Q: What is the target, and where does the binder sit on it?

A: It is a response regulatory domain-containing protein from Azorhizobium. The site spans a strand, neighbouring helices and nearby loops. All structures and changes in binding described here come from computation, not measurement.

Q: The target sequence is MASAAYRPDLSDASPTVLVAEDDAFLRLMIADALRDAGITVIEAATADEAFTALAAGLVVHAVFTDVRMPGSMDGVELRRRLGAHWPDLPVVVTSGDLDPTVAAQLPDFVAKPYDLETVVVLILDRLRG

The starting design, a 63-residue minibinder, is MRKNPFEFMTPEELKVAIKLILRAAAREGNPGDKKELIEQAEELMPFLAEMEEKEKKKKKKKQ

Predicted starting complex, target first:
């Protein structure tokens, strides 16, 4: 704990969250809410873009993804692939109509509609580890 | 000899990754975090250039 005694505001290591959401307005709203909480946000409109960013070596500390997005994979498949390559990376999945048996298998699931603050609190909790 | 760790990607996919990083940097209000994101994008740009040069050489070889 001695190494944590000096925490200048905006230390050099703000956590980074990748948001995958195809609805541009909702994506902006949640990204701005996360940024207001001190989180650096990378925004993707598809699961394909999100996976490509991580494959390119971007360091992210959590992922927040919708299920239904255009492209070659949905958010459940994205979560599966991320878990195979980065097993310690928290992935929060959100949906309005995901099969309950699939949702029950997800470690972190948020049903739509959601409150932005609820998502931010959950993400912050997962970033703490 | 330096290998491109992104050989499994297309140049278009690597461009997408760079675009997402630079968009995040543009929206980042913290100067240190913004600089970090820009540096990450700059680290990827030489690999993109290598991939594009390989495509130019393939076109020449086809003649």
């Amino acid at each position: 704990m001695a190494s944590a005694a000096y925490r200048p505001d905006l230390s050099d290591a703000s956590p980074t969250v990748l948001v995958a959401e195809d609805d541009a307005f909702l994506r902006l709203m949640i990204a701005d809410a996360l940024r207001d909480a001190g989180i650096t946000v990378i925004e993707a409109a598809t699961a394909d873009e999100a996976f490509t960013a991580l494959a390119a070596g971007l360091v992210v500390h959590a992922v927040f993804t919708d299920v239904r997005m255009p492209g070659s994979m949905d958010g459940v498949e994205l979560r599966r692939r991320l878990g195979a390559h980065w097993p310690d990376l928290p992935v929060v999945v959100t949906s309005g109509d995901l099969d309950p048996t699939v949702a029950a298998q997800l470690p972190d699931f948020v049903a739509k509609p959601y409150d932005l603050e609820t998502v931010v609190v959950l993400i912050l909790d997962r970033l703490r580890g | 000899m330096r290998k491109n760790p992104f050989e499994f990607m297309t140049p278009e996919e690597l461009k997408v990754a760079i675009k997402l990083i630079l968009r995040a940097a543009a929206r980042e209000g913290n100067p240190g975090d913004k600089k970090e994101l820009i540096e990450q994008a700059e680290e990827l740009m030489p690999f993109l250039a290598e991939m594009e040069e390989k495509e130019k050489k393939k076109k020449k070889k086809k003649q």

How do they meet?

A: The binder's second helix lies across the target's Ile42, Glu49, Thr52 and Leu58, flanked by contacts from its first and third helices. Each step mutates the reference, meaning the best design so far, and is compared with it.

Q: What does p.Met9Glu/p.Asp33Glu do?

A: It ranks worse, with no reliable pose. In the reference, loop residue Met9 rests on the target's Ala56, and Asp33, in the third helix, hydrogen-bonds to the target's Ser14. A charge beside alanine or a longer reach toward serine could be responsible.

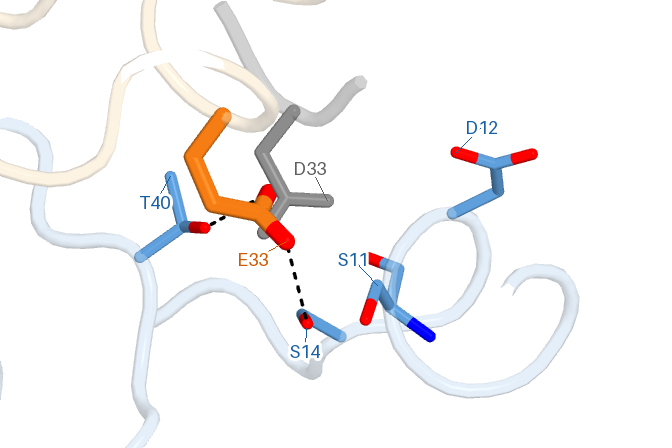
Binder mutation p.Asp33Glu near target Ser14 and Thr40, with the old side chain gray, the new one orange and target residues blue. The close-ups each come from a single predicted structure, whose polar contacts are dashed; the discussion ignores those that don't recur across predictions.

Q: And p.Met9Ile/p.Ile21Phe?

A: Predicted binding is weaker, and the binder's placement becomes uncertain. Both mutations are hydrophobic, so shape may matter: branched isoleucine may not reach the target's Ala56 as methionine does, and a ring may crowd the target's Leu58, which second-helix Ile21 normally touches.

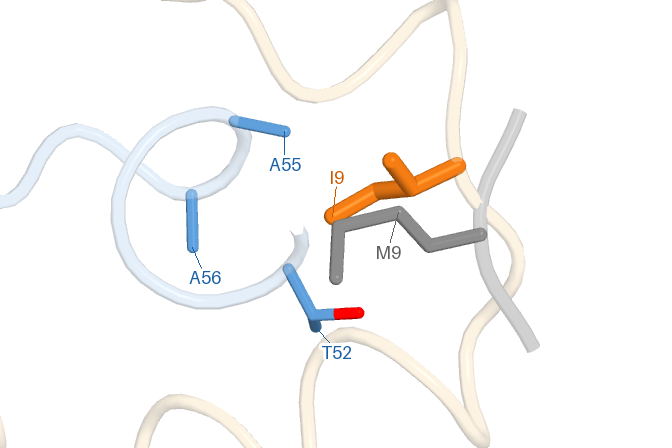
Binder mutation p.Met9Ile near target Thr52, Ala55 and Ala56.

Q: What about p.Arg23His/p.Ala24Met, in the second helix?

A: Computed binding goes down sharply, leaving no dependable pose. The reference's Arg23 only grazes the target's Glu43, while its Ala24 sits against the target's Ile42. Methionine may not fit that space, though the histidine could also contribute.

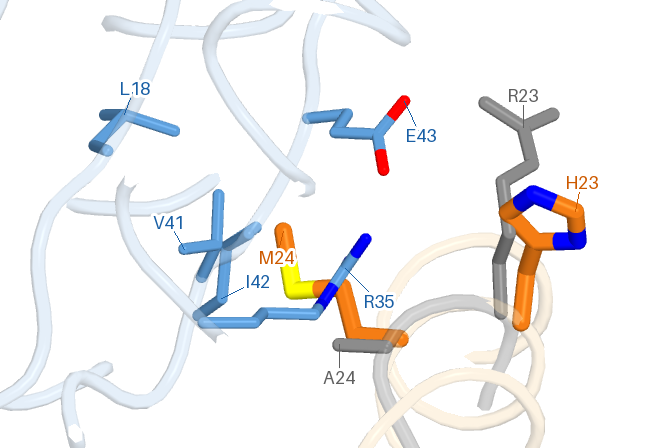
Binder mutations p.Arg23His/p.Ala24Met laid onto the earlier pose, near target Arg35, Ile42 and Glu43.

Q: How does p.Arg27Gln fare?

A: The modelled interaction gets weaker, and no clear pose emerges. The binder's Arg27, in the second helix, forms a salt bridge with the target's Glu43 while lying against the like-charged target Arg35. Neutral glutamine removes both attraction and repulsion, and the attraction appears to matter more.

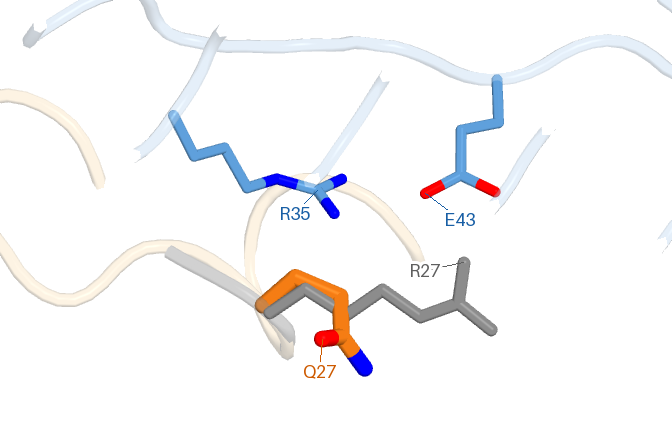
Binder mutation p.Arg27Gln near target Arg35 and Glu43.

Q: What follows from p.Val16Ile/p.Asn30Lys?

A: This pair ranks worse and cannot be placed with confidence. Second-helix Val16 lies against the target's Glu49, whereas loop residue Asn30 has no lasting contact. Isoleucine's extra carbon may crowd the interface, or lysine may disturb the loop.

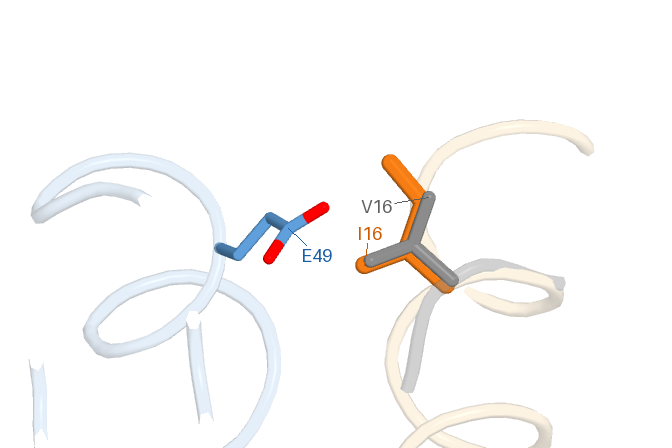
Binder mutation p.Val16Ile beside target Glu49.

Q: And p.Ala17Gln?

A: Predicted binding is weaker, without a trustworthy pose. Ala17, in the binder's second helix, lightly brushes the target's Thr52, Ala53 and Ala56. A longer, polar side chain probably finds too little room against this largely nonpolar patch.

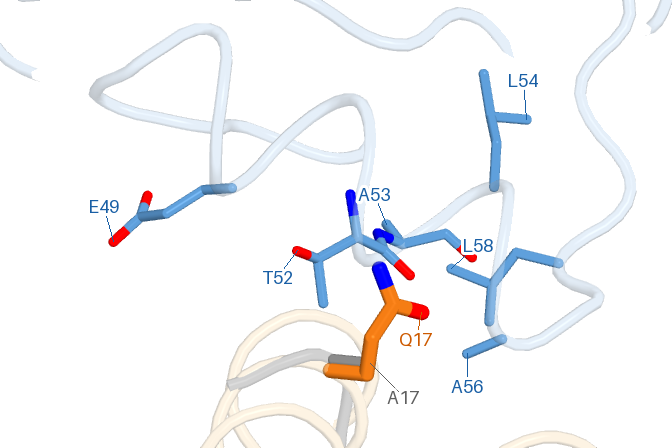
Binder mutation p.Ala17Gln laid onto the earlier pose, near target Thr52, Ala53 and Ala56.

Q: What happens with p.Pro5Asn, in the first helix?

A: Computed binding goes up, and this becomes the reference. Pro5 has no steady contact, but Asn5 forms a backbone-to-backbone hydrogen bond with the target's Ala55. Proline lacks a backbone NH, so replacing it may permit that bond. The pose also shifts, and the binder's Gln40 gains a hydrogen bond to the backbone of target Val59.

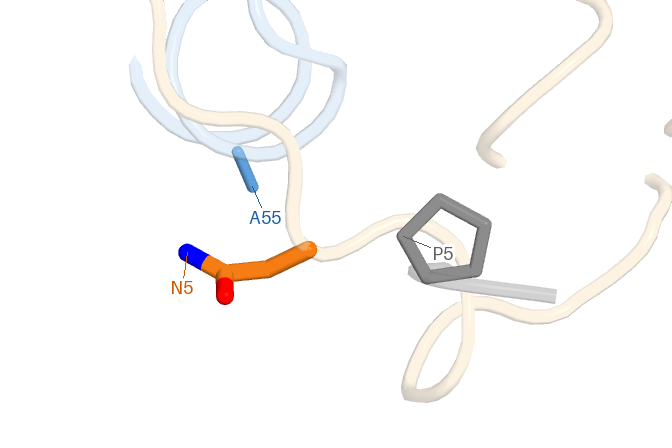
Binder mutation p.Pro5Asn near target Ala55, with the old binder laid onto the new pose.

Q: How about p.Phe6Tyr/p.Leu20Trp?

A: It ranks far worse, and the pose is unresolved. First-helix Phe6 now only skims the target's Ala55 and Ala56, while second-helix Leu20 leans on the target's Glu49. Wedging tryptophan into the middle of the interface seems the likelier problem, but tyrosine's hydroxyl is not ruled out.

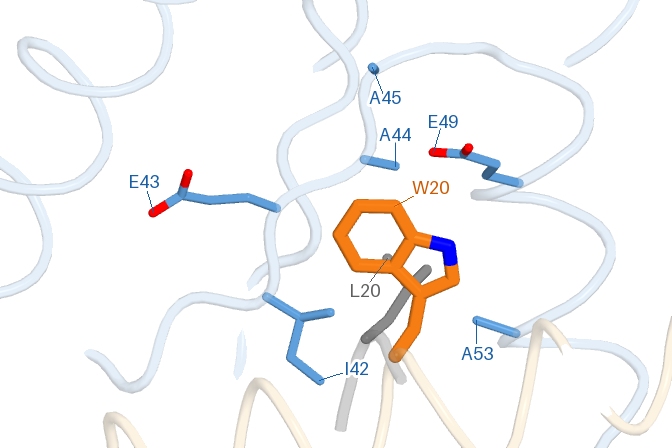
Binder mutation p.Leu20Trp near target Ile42, Glu49 and Ala53.

Q: What does p.Asn4Arg/p.Gln40Arg bring?

A: The modelled interaction gets much weaker, with no settled placement. First-helix Asn4 grazes the target's Ala55, Ala56 and Gly57, and third-helix Gln40 both touches and hydrogen-bonds to target Val59. None of these partners is acidic, so long, positive side chains may suit them poorly.

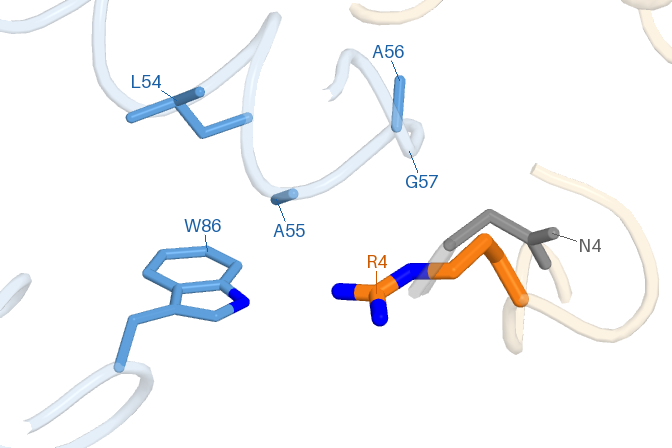
Binder mutation p.Asn4Arg near target Ala55, Gly57 and Trp86.

Q: And p.Met1Trp/p.Asn4Ile?

A: Predicted binding is weaker. At the binder's tip, Met1 touches the target's His61, and Trp1 extends that contact to Trp86 and Leu89. Meanwhile, Ile4 brushes only target Ala55, and the binder's Asn5 loses its backbone hydrogen bond. The added hydrophobic contact evidently does not outweigh whatever the pair costs.

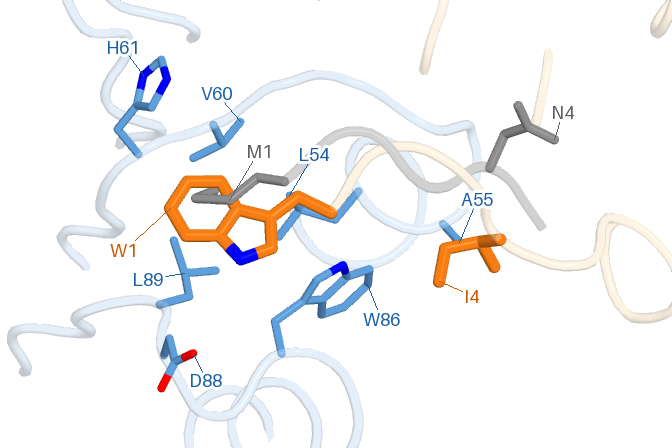
Binder mutations p.Met1Trp/p.Asn4Ile near target Ala55, His61, Trp86 and Leu89.

Q: What comes of p.Ile21Tyr/p.Ala24Met?

A: Computed binding drops steeply, and no convincing pose remains. Both mutations enlarge residues that meet hydrophobic target side chains, Leu58 and Ile42 respectively. Both variants containing Met24 rank far worse, which suggests crowding there, although it is never tested alone.

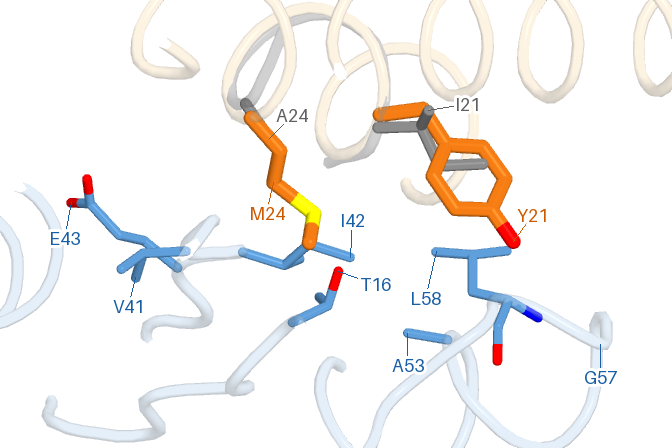
Binder mutations p.Ile21Tyr/p.Ala24Met laid onto the earlier pose, near target Ile42 and Leu58.

Q: What about p.Arg2Gln/p.Arg23Gln?

A: It ranks about the same, so the reference stays. First-helix Arg2 barely reaches the target's Gly57 and Val59, whereas Gln2 makes a backbone hydrogen bond with Gly57 and another bond to target Trp86. Binder position 23 has no steady contact either way. The binder's Glu13 gains contact with target Thr52, but its Asn5 bond disappears, so gains and losses may cancel.

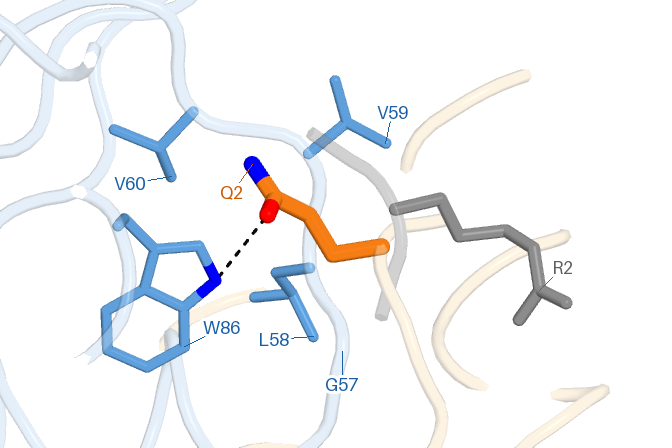
Binder mutation p.Arg2Gln near target Gly57, Val59 and Trp86.

Q: How does p.Lys3Phe/p.Arg27Ile compare?

A: The modelled interaction gets weaker. First-helix Phe3 settles against the target's Trp86, which Lys3 only brushes, and the binder's Glu13 gains contact with target Thr52. Ile27 still touches target Arg35 but cannot form the salt bridge with Glu43. As with glutamine, losing that charge pair is a plausible cause.

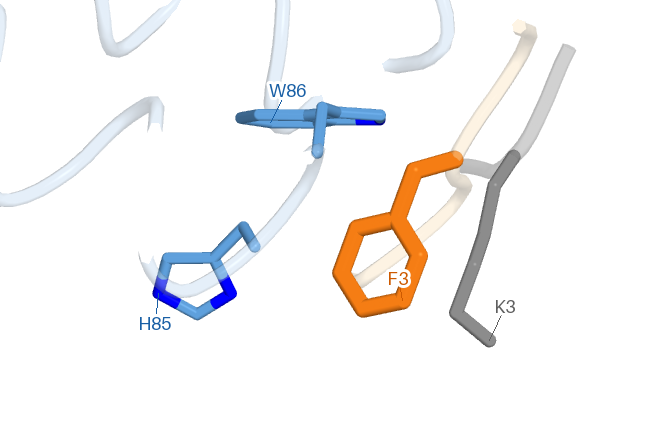
Binder mutation p.Lys3Phe beside target His85 and Trp86.

Q: And p.Met1Ser/p.Glu13Pro?

A: Predicted binding is stronger, and both mutations join the reference. Ser1 gives up methionine's contact with target His61, while Pro13 rests on target Thr52, which Glu13 hardly reaches. Proline often suits the start of a helix and may steady the second one here. The pose shifts, bringing binder Val16 onto target Thr52, Ala17 onto Ala53, and Leu37 onto Ile42. Hydrogen bonds from binder Asn5 to target Ala55 and binder Glu28 to target Thr40 vanish, so neither seems essential. Neither mutation can be credited alone.

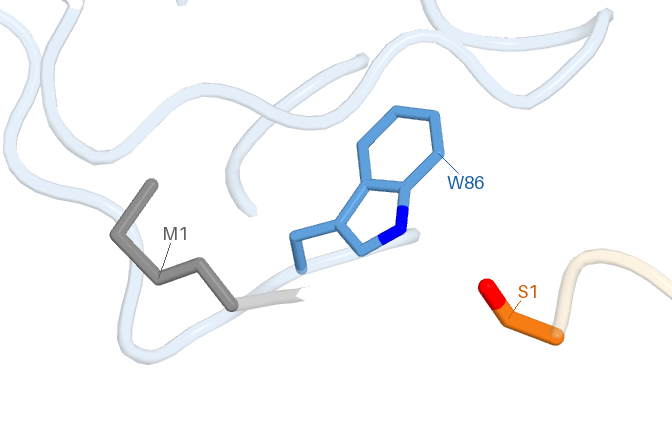
Binder mutation p.Met1Ser near target Trp86, with the old binder laid onto the new pose.

Q: What is the effect of p.Val16Ala/p.Leu37Ala?

A: The design ranks far worse and has no reliable placement. The reference's Val16 covers target Glu49 and Thr52, and its third-helix Leu37 covers target Thr40 and Ile42. Shortening both probably strips away packing at separate anchor points.

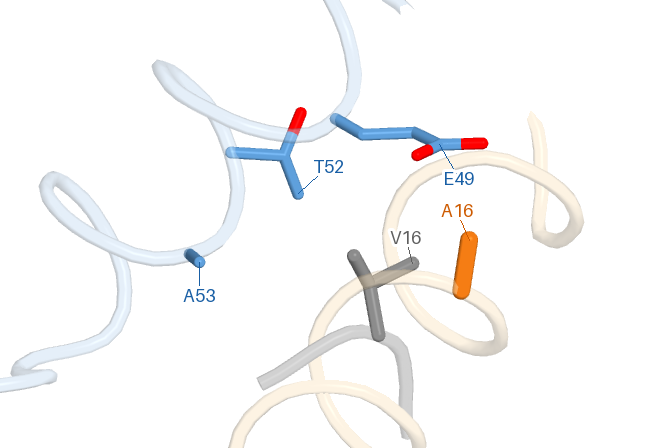
Binder mutation p.Val16Ala near target Glu49, Thr52 and Ala53.

Q: What does p.Ala26Glu/p.Asp33Arg do?

A: Computed binding goes up, and the pair is kept. Second-helix position 26 makes no steady contact before or after. Where Asp33 hydrogen-bonds to target Ser14, Arg33 lies along target Ser14, Gly38 and Thr40 and hydrogen-bonds to the backbone of Arg35. Arginine's reach and hydrogen-bond donors plausibly explain the gain, though Glu26 could help indirectly.

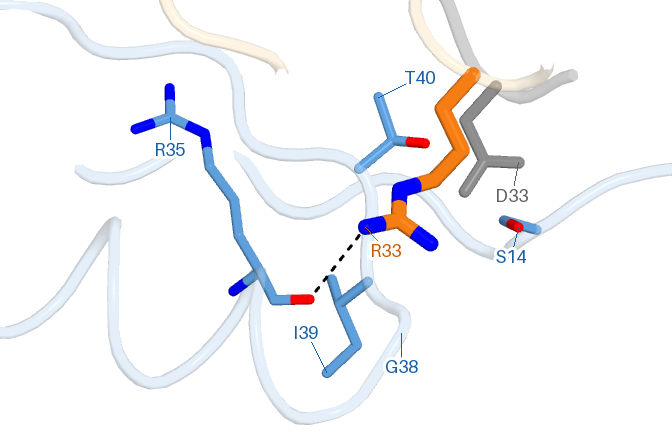
Binder mutation p.Asp33Arg near target Ser14, Arg35, Gly38 and Thr40.

Q: Which design is best overall?

A: The one carrying p.Met1Ser/p.Pro5Asn/p.Glu13Pro/p.Ala26Glu/p.Asp33Arg. It ranks far better than the start, and its predicted interface is confident.

Its sequence is SRKNNFEFMTPEPLKVAIKLILRAAEREGNPGRKKELIEQAEELMPFLAEMEEKEKKKKKKKQ

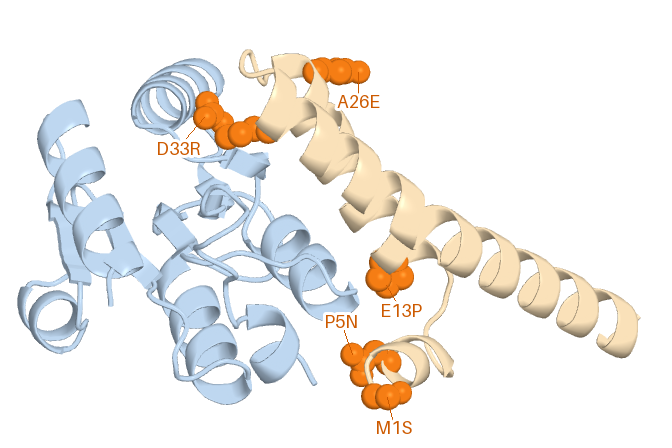
The final complex, with the target pale blue, the binder pale orange and side chains that differ from the start as orange spheres.

Q: What does this target want from a binder?

A: The predictions favor closely fitting nonpolar side chains, mostly along the second helix. Naming the binder's residue first, Met9 meets Ala56, Pro13 meets Thr52, Val16 meets Glu49 and Thr52, Ala17 meets Ala53, and Ile21 meets Leu58. The binder's Leu20, Ala24 and Leu37 gather around the target's Ile42.

Around that core, they favor long, positive side chains with suitable partners: binder Lys19 and Arg27 form salt bridges with target Glu49 and Glu43 respectively, and binder Arg33 reaches the backbone of target Arg35. At binder position 5, asparagine is preferred to proline.

They argue against enlarging Ala17 or removing the charge at binder position 27. With less certainty, because those mutations come in pairs, they also disfavor extra bulk at binder positions 20, 21 and 24, trimming Val16 and Leu37 together, and arginines at both 4 and 40. Aromatic residues reaching for the target's Trp86 add contact, but neither variant with one has stronger predicted binding.